The starting design is a 126-residue nanobody that sits against a strand edge and a neighbouring helix of small ribosomal subunit protein eS24 from Nitrososphaerota.

The target sequence, which may be one domain of the protein: MNIEVKRDWMNKLLNRRELDLIISYESSTPRRDDVRKLIAEKYGVEVERVIVEKLESMFGTLKAKAHVHIYDTVEDAKRIERRHILRRHGLLEEVGKAG

The starting nanobody: QVQLVESGGGLVQAGGSLRLSCAASGLTDSIKDMAWFRRAPGKEREFVAAISWSVSITYYADSVKGRFTISRDHAKNTVSLQMNSLRPEDTAVYYCAASRERPKGFAPEPEELDYWGQGTRVTVSA

Predicted complex (target, then binder):
């Protein structure tokens, strides 16, 4: 799997880094967690700070496009990201939390 | 403590292809990112492409996207730049560079690059 970063910019309104990626693969479609881990390693950050907001295969190719958010803290991600995105990343707080 | 040597430059007609190589030697385990820069006659150095050394993550300048491909060969400690669909404006001296620390972004600033090669000339004729 090879990842090309097409765009990388700081979103000052949401205080997060935005990445647009093209991912080339040989056999199977890349998994969200695999993309998260590679990006986290590149930036030297905890994987929980990396959110793969979109990961879509490109029809008729061995490529996928992705959009990724990187936050300063996981708490920032939990406050800003939509709930279904957080759920896909195992970051959604369950109803049993205190208070 | 890292030495970088470029090769593969030359004269090519517009629309043609050329492959540059950069051989790294010395304490190469210290490298975080490698990049290609170029300097056209009468211009300042400009970023061309970068690759993370430990993982296969690449980034390209807008002017070369879709035409150039950066890749690495860990077994040979080399980074290559495959240049396709060359244009006269690609004429420049191409430099290989490497950093010891993670750059702030995927397109490193020249000040973030600790090691530089001597350069290899690419001339694209109309």
């Amino acid at each position: 799997m090879n990842i090309e970063v097409k765009r990388d910019w700081m979103n000052k309104l949401l205080n997060r880094r935005e990445l647009d990626l093209i991912i080339s693969y040989e056999s199977s479609t890349p998994r969200r967690d695999d993309v998260r881990k590679l990006i986290a390693e590149k930036y030297g950050v905890e994987v929980e700070r990396v959110i793969v907001e979109k990961l879509e295969s490109m029809f008729g190719t061995l490529k996928a496009k992705a959009h990724v958010h990187i936050y300063d803290t996981v708490e920032d991600a939990k406050r800003i990201e939509r709930r279904h995105i957080l759920r896909r990343h195992g970051l959604l707080e369950e109803v049993g939390k205190a208070g | 403590q890292v030495q970088l040597v470029e090769s593969g430059g030359g004269l090519v007609q517009a629309g043609g292809s050329l492959r540059l190589s950069c051989a790294a030697s010395g304490l190469t385990d210290s490298i975080k990112d490698m990049a290609w820069f170029r300097r056209a006659p009468g211009k300042e150095r400009e970023f061309v492409a970068a690759i993370s050394w430990s993982v296969s993550i690449t980034y390209y300048a807008d002017s070369v996207k879709g035409r150039f491909t950066i890749s690495r060969d860990h077994a040979k400690n080399t980074v290559s730049l495959q240049m396709n669909s060359l244009r006269p404006e690609d004429t420049a001296v191409y430099y290989c560079a490497a950093s010891r620390e993670r750059p702030k972004g995927f397109a490193p600033e020249p000040e973030e690059l600790d090691y530089w090669g001597q350069g290899t000339r690419v001339t694209v004729s109309a």

All structures and binding effects here are computed rather than measured, and may be mistaken. Residues are numbered sequentially along each chain, not by an antibody scheme.

In the binder's CDR2, Ser56 and Thr58 pair backbone to backbone with the target strand carrying Ile3 and Val5, while Tyr59 and the framework residues Tyr60 and Lys65 continue along it. Binder Val55 and Ile57 lean on the target helix, whose Lys42 forms a salt bridge with binder Asp33 in CDR1 and a hydrogen bond with binder Ser52. From CDR3, Arg102 reaches the end of that helix, and Phe106 lies among target Val5, Asp8, Leu19, Lys42 and Tyr43. Every swap is made in the binder and judged against the current lead, the best design so far.

The first trial combines Thr58Ala in CDR2 with Gly105Glu in CDR3, and predicted affinity decreases sharply. Thr58 had been hydrogen-bonded to the target strand, while Gly105 only grazed target Asp8 and Arg17. The variant has no reliable pose. Alanine may support the strand less well, or glutamate may be repelled by target Asp8, but the effects cannot be separated.

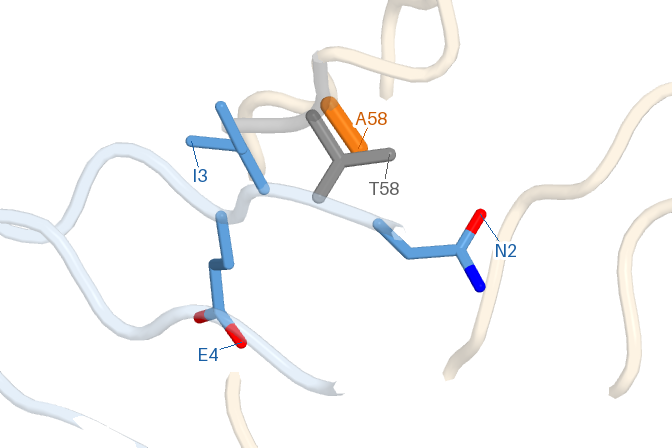
Thr58Ala beside target Asn2, Ile3 and Glu4, with the old side chain in gray, the new one in orange and the target residues in blue. Only one of the repeated predictions is pictured each time, with dashes for its possible hydrogen bonds; a bond that most other predictions lack is treated as absent in the text.

Thr58Gln, tried alone, leaves predicted affinity about the same. Glutamine keeps the backbone pairing with target Ile3 and Val5, and trades threonine's side-chain hydrogen bond to the Ile3 backbone for one to target Asn2. The pairing evidently does not require threonine. The starting design remains the current lead.

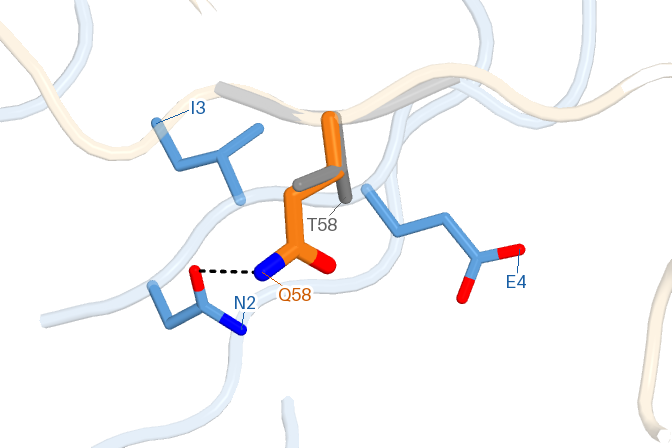
Thr58Gln with target Asn2, Ile3 and Glu4.

With Ser56Arg and Ile57Val together in CDR2, predicted affinity decreases. Serine had bonded to target Asn2 and Ile3, and isoleucine had rested against target Ile3, Leu38 and Lys42. No dependable pose emerges to show whether the bulky arginine, the shorter valine or both are responsible.

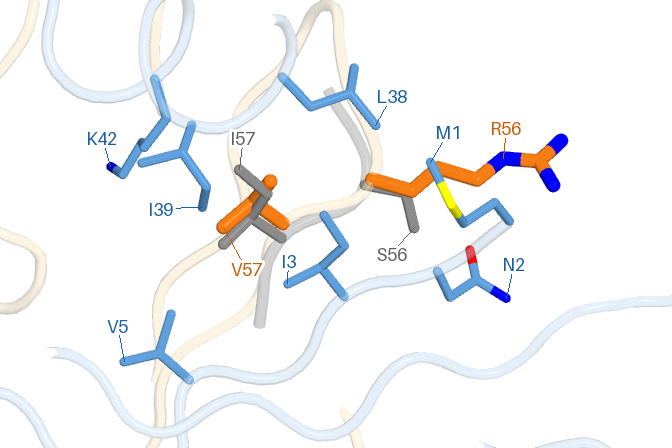
Ser56Arg and Ile57Val with target residues including Asn2, Ile3, Leu38 and Lys42.

Next come Asp33Leu and Arg102Phe, which bring a large decrease in predicted affinity. Leucine cannot reproduce the salt bridge to target Lys42, nor can a phenylalanine side chain donate arginine's hydrogen bond to the backbone of target Glu41. Either loss could matter, and the variant cannot be placed with confidence.

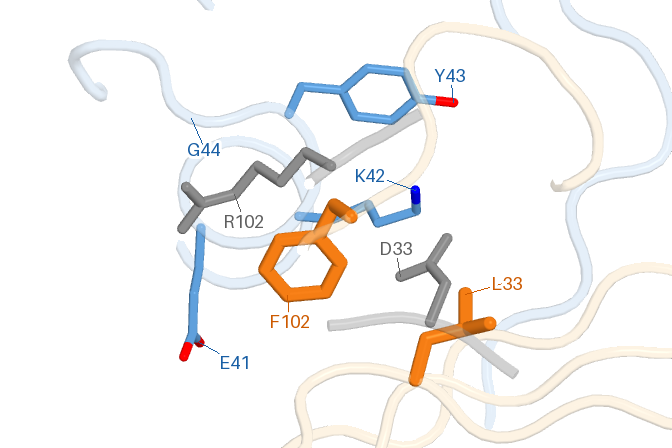
Asp33Leu and Arg102Phe near target Glu41, Lys42, Tyr43 and Gly44.

The CDR3 swap Phe106Ile increases predicted affinity greatly. Isoleucine keeps the contacts with target Val5 and Asp8 but gives up those with Leu19, Lys42 and Tyr43, while binder Arg102 now settles against target Tyr43. A compact, branched side chain may let the loop seat better, even though it touches less of the target itself. This variant becomes the current lead.

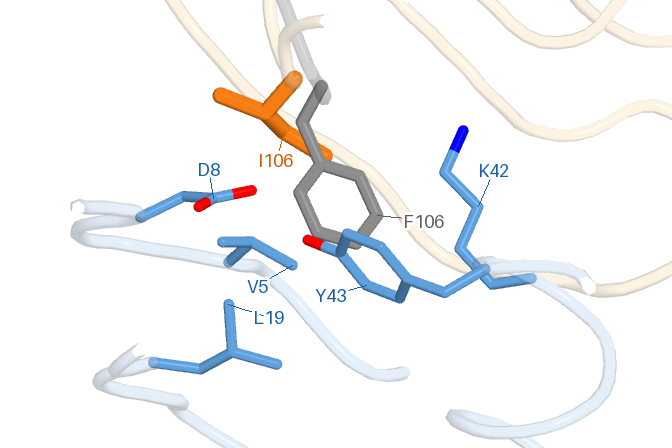
Phe106Ile among target Val5, Asp8, Leu19, Lys42 and Tyr43.

When Asp33Glu in CDR1 and Ser54Arg in CDR2 are added, predicted affinity increases. The longer glutamate preserves the salt bridge to target Lys42. Ser54 had a hydrogen bond to target Glu41 in the current lead, whereas arginine only brushes that residue, and binder Ile57 regains contact with target Ile3. Better charge matching with the helix is plausible, but neither swap can be credited alone. Both are carried forward.

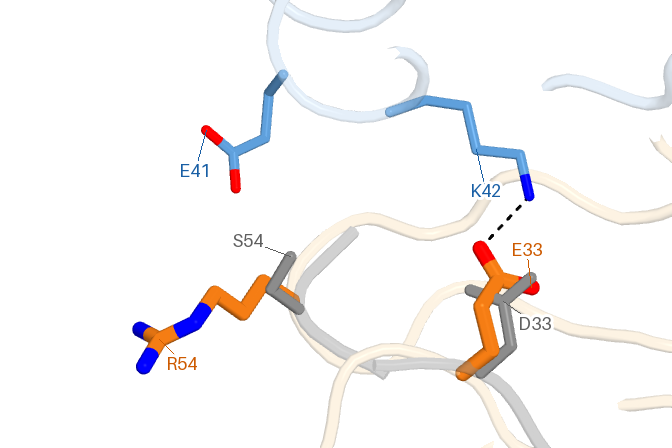
Asp33Glu and Ser54Arg beside target Glu41 and Lys42.

Lys104Glu reverses a charge in CDR3, and predicted affinity decreases steeply. Lys104 had used its backbone to hydrogen-bond with target Arg17, something glutamate could also do in principle. The variant has no trustworthy pose, and the old contact does not explain the result.

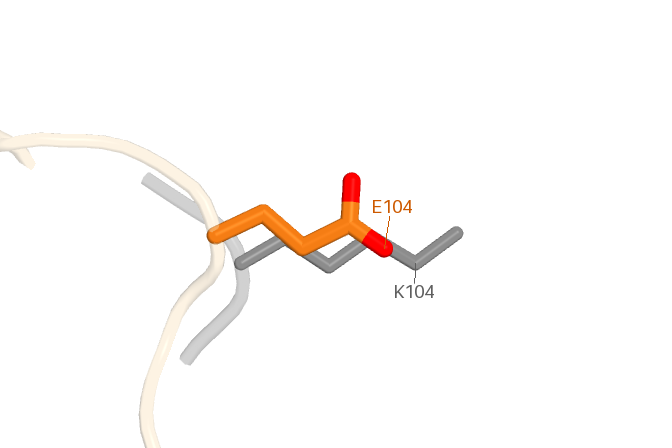
Lys104Glu, with no target residue close enough to be drawn.

Pairing Ile57Phe with Ile106His produces a large decrease in predicted affinity. Ile57 had nestled among target Ile3, Leu38, Ile39 and Lys42, and Ile106 against target Val5 and Asp8. Flat rings may fit poorly where these branched aliphatic side chains sat, although without a credible pose the blame cannot be divided.

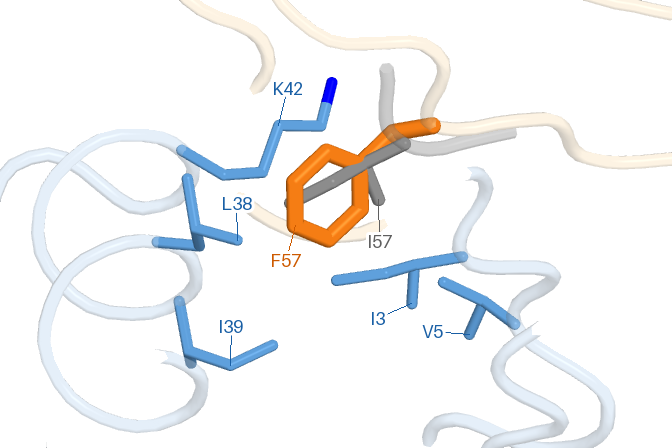
Ile57Phe among target Ile3, Val5, Leu38, Ile39 and Lys42.

Ser56Gly removes a CDR2 side chain, and predicted affinity increases. Serine's hydrogen bonds to target Asn2 and Ile3 disappear, leaving glycine in faint contact with Ile3, but binder Val55 gains packing against target Lys42. The flexibility of glycine may allow the loop to lean toward the helix. The swap joins the current lead.

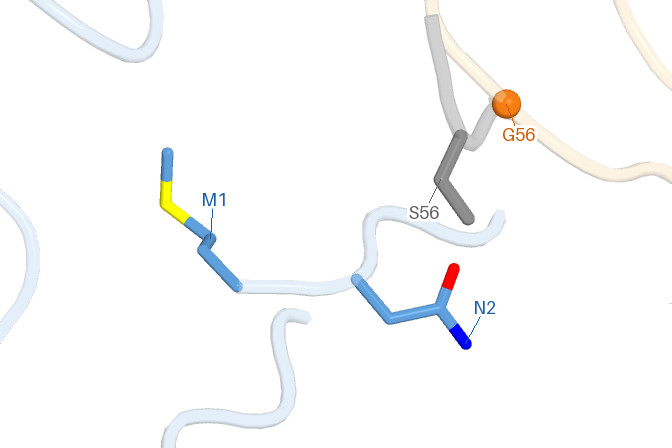
Ser56Gly next to target Met1 and Asn2.

After Gly105Ser in CDR3, predicted affinity is essentially unchanged. Serine, like glycine, merely skims target Arg17. There appears to be room for a small side chain but little for it to do, and the current lead keeps glycine.

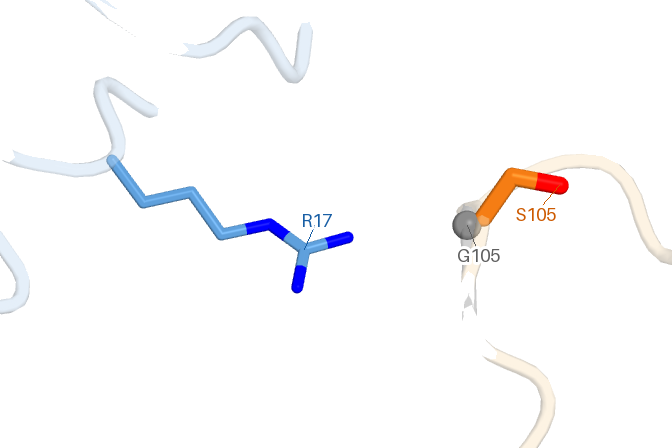
Gly105Ser near target Arg17.

Ile106Leu exchanges one isomer for another, and predicted affinity decreases greatly. Leucine still meets target Val5 and Asp8, yet binder Tyr59 loses its packing on target Val5, and binder Lys104 loses its backbone bond to target Arg17. Moving the branch point by one carbon seems enough to disturb neighbouring contacts.

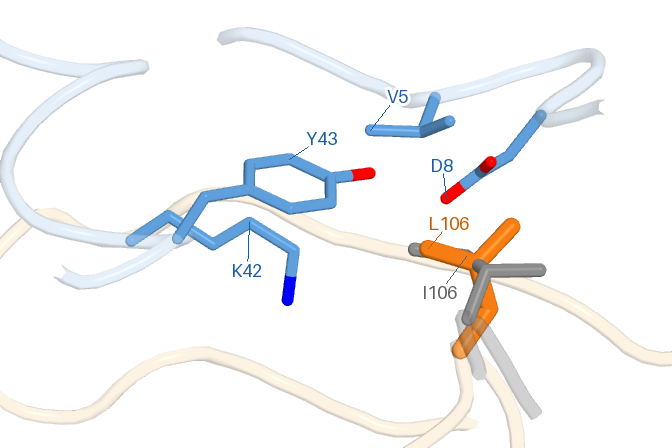
Ile106Leu with target Val5, Asp8, Lys42 and Tyr43.

The CDR2 swap Ser52Tyr decreases predicted affinity. A hydrogen bond to target Lys42 gives way to ring packing against target Glu41 and Lys42. Binder Gly56 gains backbone pairing with target Ile3, but binder Val55 loses contact with Glu41 and Lys42, and binder Arg102 loses a salt bridge it had by now formed with Glu41. The ring probably crowds its neighbours off the helix.

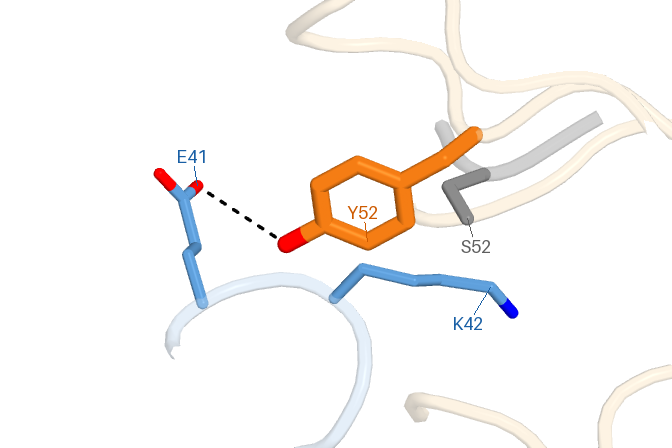
Ser52Tyr beside target Glu41 and Lys42.

For Thr58Val with Arg102Asn, the result is a sharp decrease in predicted affinity. Valine retains the strand pairing and touches target Glu4, but lacks the hydroxyl that bonded to target Ile3. Asparagine hardly reaches target Glu41 and Lys42, which arginine had hydrogen-bonded. Binder Val55 also loses its packing on target Lys42, and binder Lys65 its bond to target Lys6. The shortening at position 102 looks costly, though this trial does not isolate it.

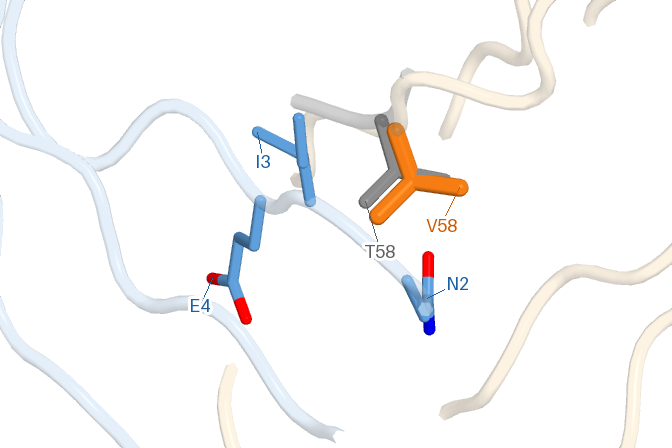
Thr58Val alongside target Asn2, Ile3 and Glu4.

With Ile106Arg, predicted affinity decreases heavily. Arginine might seem a natural partner for target Asp8, but isoleucine had also covered the nonpolar target Val5. No convincing pose is found, which suggests that a long, charged side chain is a poor match for this spot.

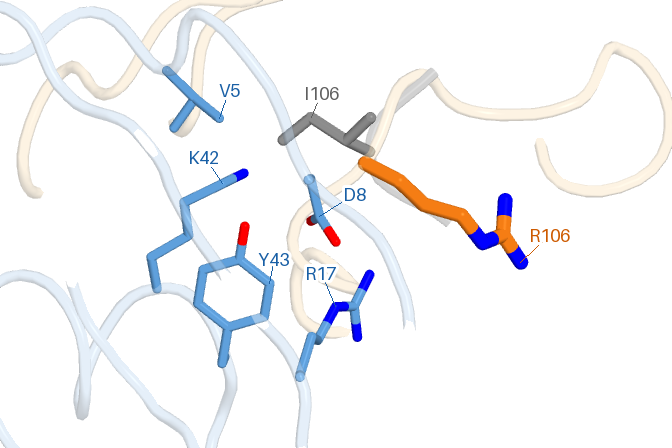
Ile106Arg laid onto the earlier design's pose, with target Val5, Asp8, Arg17, Lys42 and Tyr43.

Arg102Glu on its own causes a large decrease in predicted affinity. Arginine had bonded to the backbone of target Glu41 and Lys42, formed a salt bridge with Glu41, and lain against target Tyr43 and Gly44. The variant's placement is uncertain, but an acid would probably be repelled both by Glu41 and by the carbonyl oxygens exposed at the helix end.

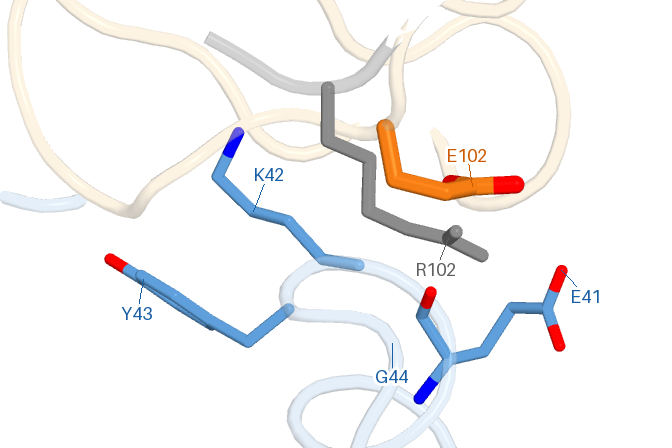
Arg102Glu laid onto the earlier design's pose, with target Glu41, Lys42, Tyr43 and Gly44.

Lys104Gln puts a neutral, polar side chain into CDR3, and predicted affinity decreases sharply. No reliable pose shows what becomes of the backbone bond to target Arg17. Since glutamine fares badly too, the negative charge of the earlier glutamate is unlikely to be the whole explanation.

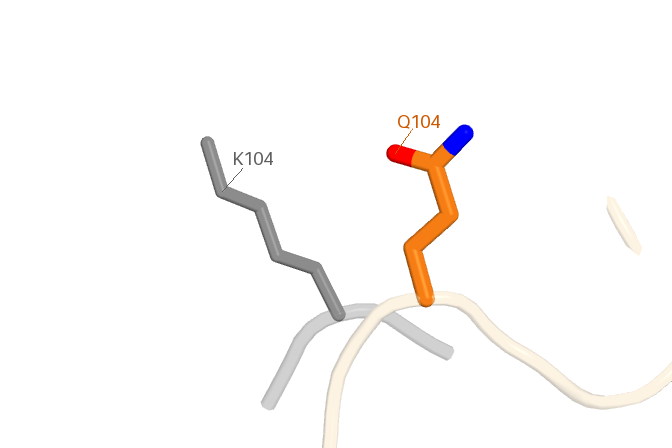
Lys104Gln, with no target residue near enough to appear.

The trial of Ile106Tyr gives a steep decrease in predicted affinity. Tyrosine touches target Asp8 but no longer target Val5. Taken with phenylalanine, leucine and arginine, this suggests that the site prefers the particular shape of isoleucine, and that greasiness or bulk is not enough.

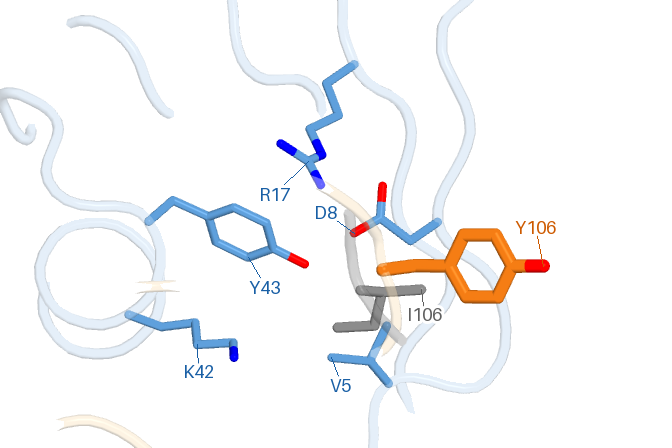
Ile106Tyr among target Val5, Asp8, Arg17, Lys42 and Tyr43.

When Lys104Trp is tried, predicted affinity decreases greatly. The lysine's only contact was its backbone bond to target Arg17, and the variant cannot be positioned with any certainty. Acidic, neutral and aromatic replacements all fare poorly, so lysine may contribute through overall charge or loop shape, though the contacts do not settle this.

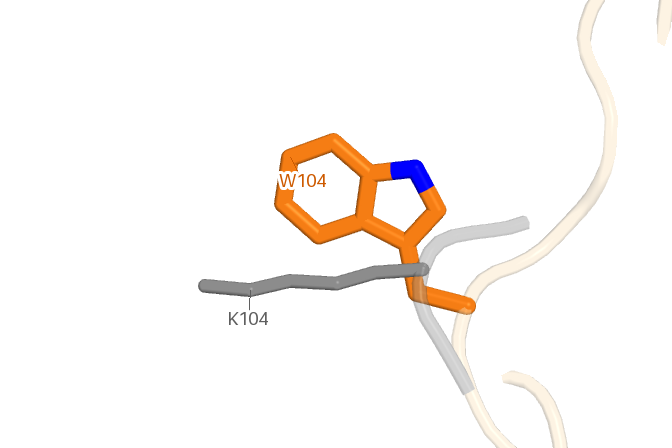
Lys104Trp laid onto the earlier design's pose, with no target residue close enough to be drawn.

Arg102His leads to a large decrease in predicted affinity. Histidine keeps the hydrogen bond to the backbone of target Lys42 and the packing on target Tyr43 and Gly44, but loses both the hydrogen bond and the salt bridge to target Glu41. Binder Pro103 gains contact with target Tyr43, while binder Ile106 slips off target Val5. A shorter, mostly neutral side chain apparently cannot replace the reach and charge of arginine.

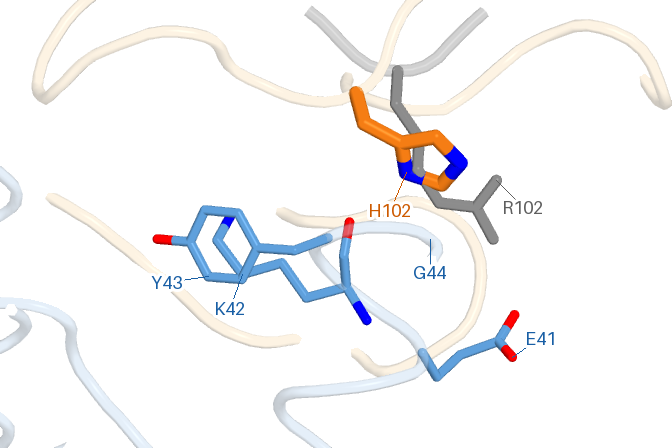
Arg102His beside target Glu41, Lys42, Tyr43 and Gly44.

The best design overall carries Asp33Glu, Ser54Arg, Ser56Gly and Phe106Ile. Its predicted affinity is far higher than that of the starting design, and its interface is modelled with confidence.

The final nanobody: QVQLVESGGGLVQAGGSLRLSCAASGLTDSIKEMAWFRRAPGKEREFVAAISWRVGITYYADSVKGRFTISRDHAKNTVSLQMNSLRPEDTAVYYCAASRERPKGIAPEPEELDYWGQGTRVTVSA

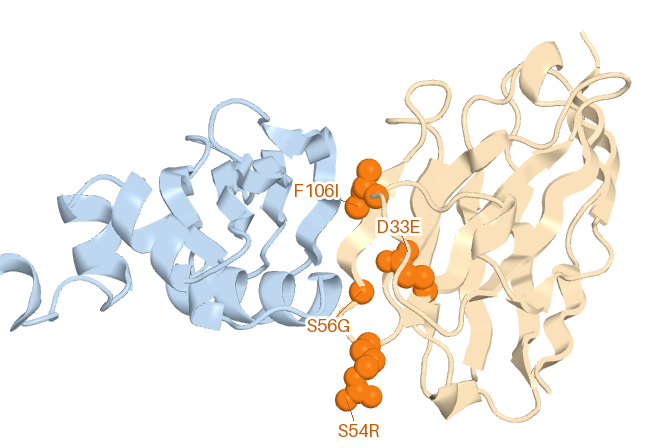
The whole final complex, with the target in pale blue, the binder in pale orange and the side chains that differ from the start as orange spheres.

The predictions favor a binder that holds the target's strand edge and helix together. Along the strand, binder position 58 pairs with the backbone of target Ile3 and Val5, with threonine and glutamine serving about equally, and Tyr59, Tyr60 and Lys65 extend the contact. Glycine is preferred to serine at binder position 56. Nonpolar packing comes from compact, branched side chains: Val55 on the helix, Ile57 between helix and strand, and specifically isoleucine at 106, over target Val5 and Asp8.

Around the helix, the predictions favor complementary charges. Target Lys42 is met by an acid at binder position 33 and the small hydroxyl of Ser52. Target Glu41 forms salt bridges in the final model with binder Arg54 and Arg102, the latter also capping the helix end. Binder Lys104 is best kept, although only its backbone bonds to the target. The changes to avoid are a bulky ring at 52, a shorter or acidic residue at 102, and leucine, arginine or an aromatic ring at 106.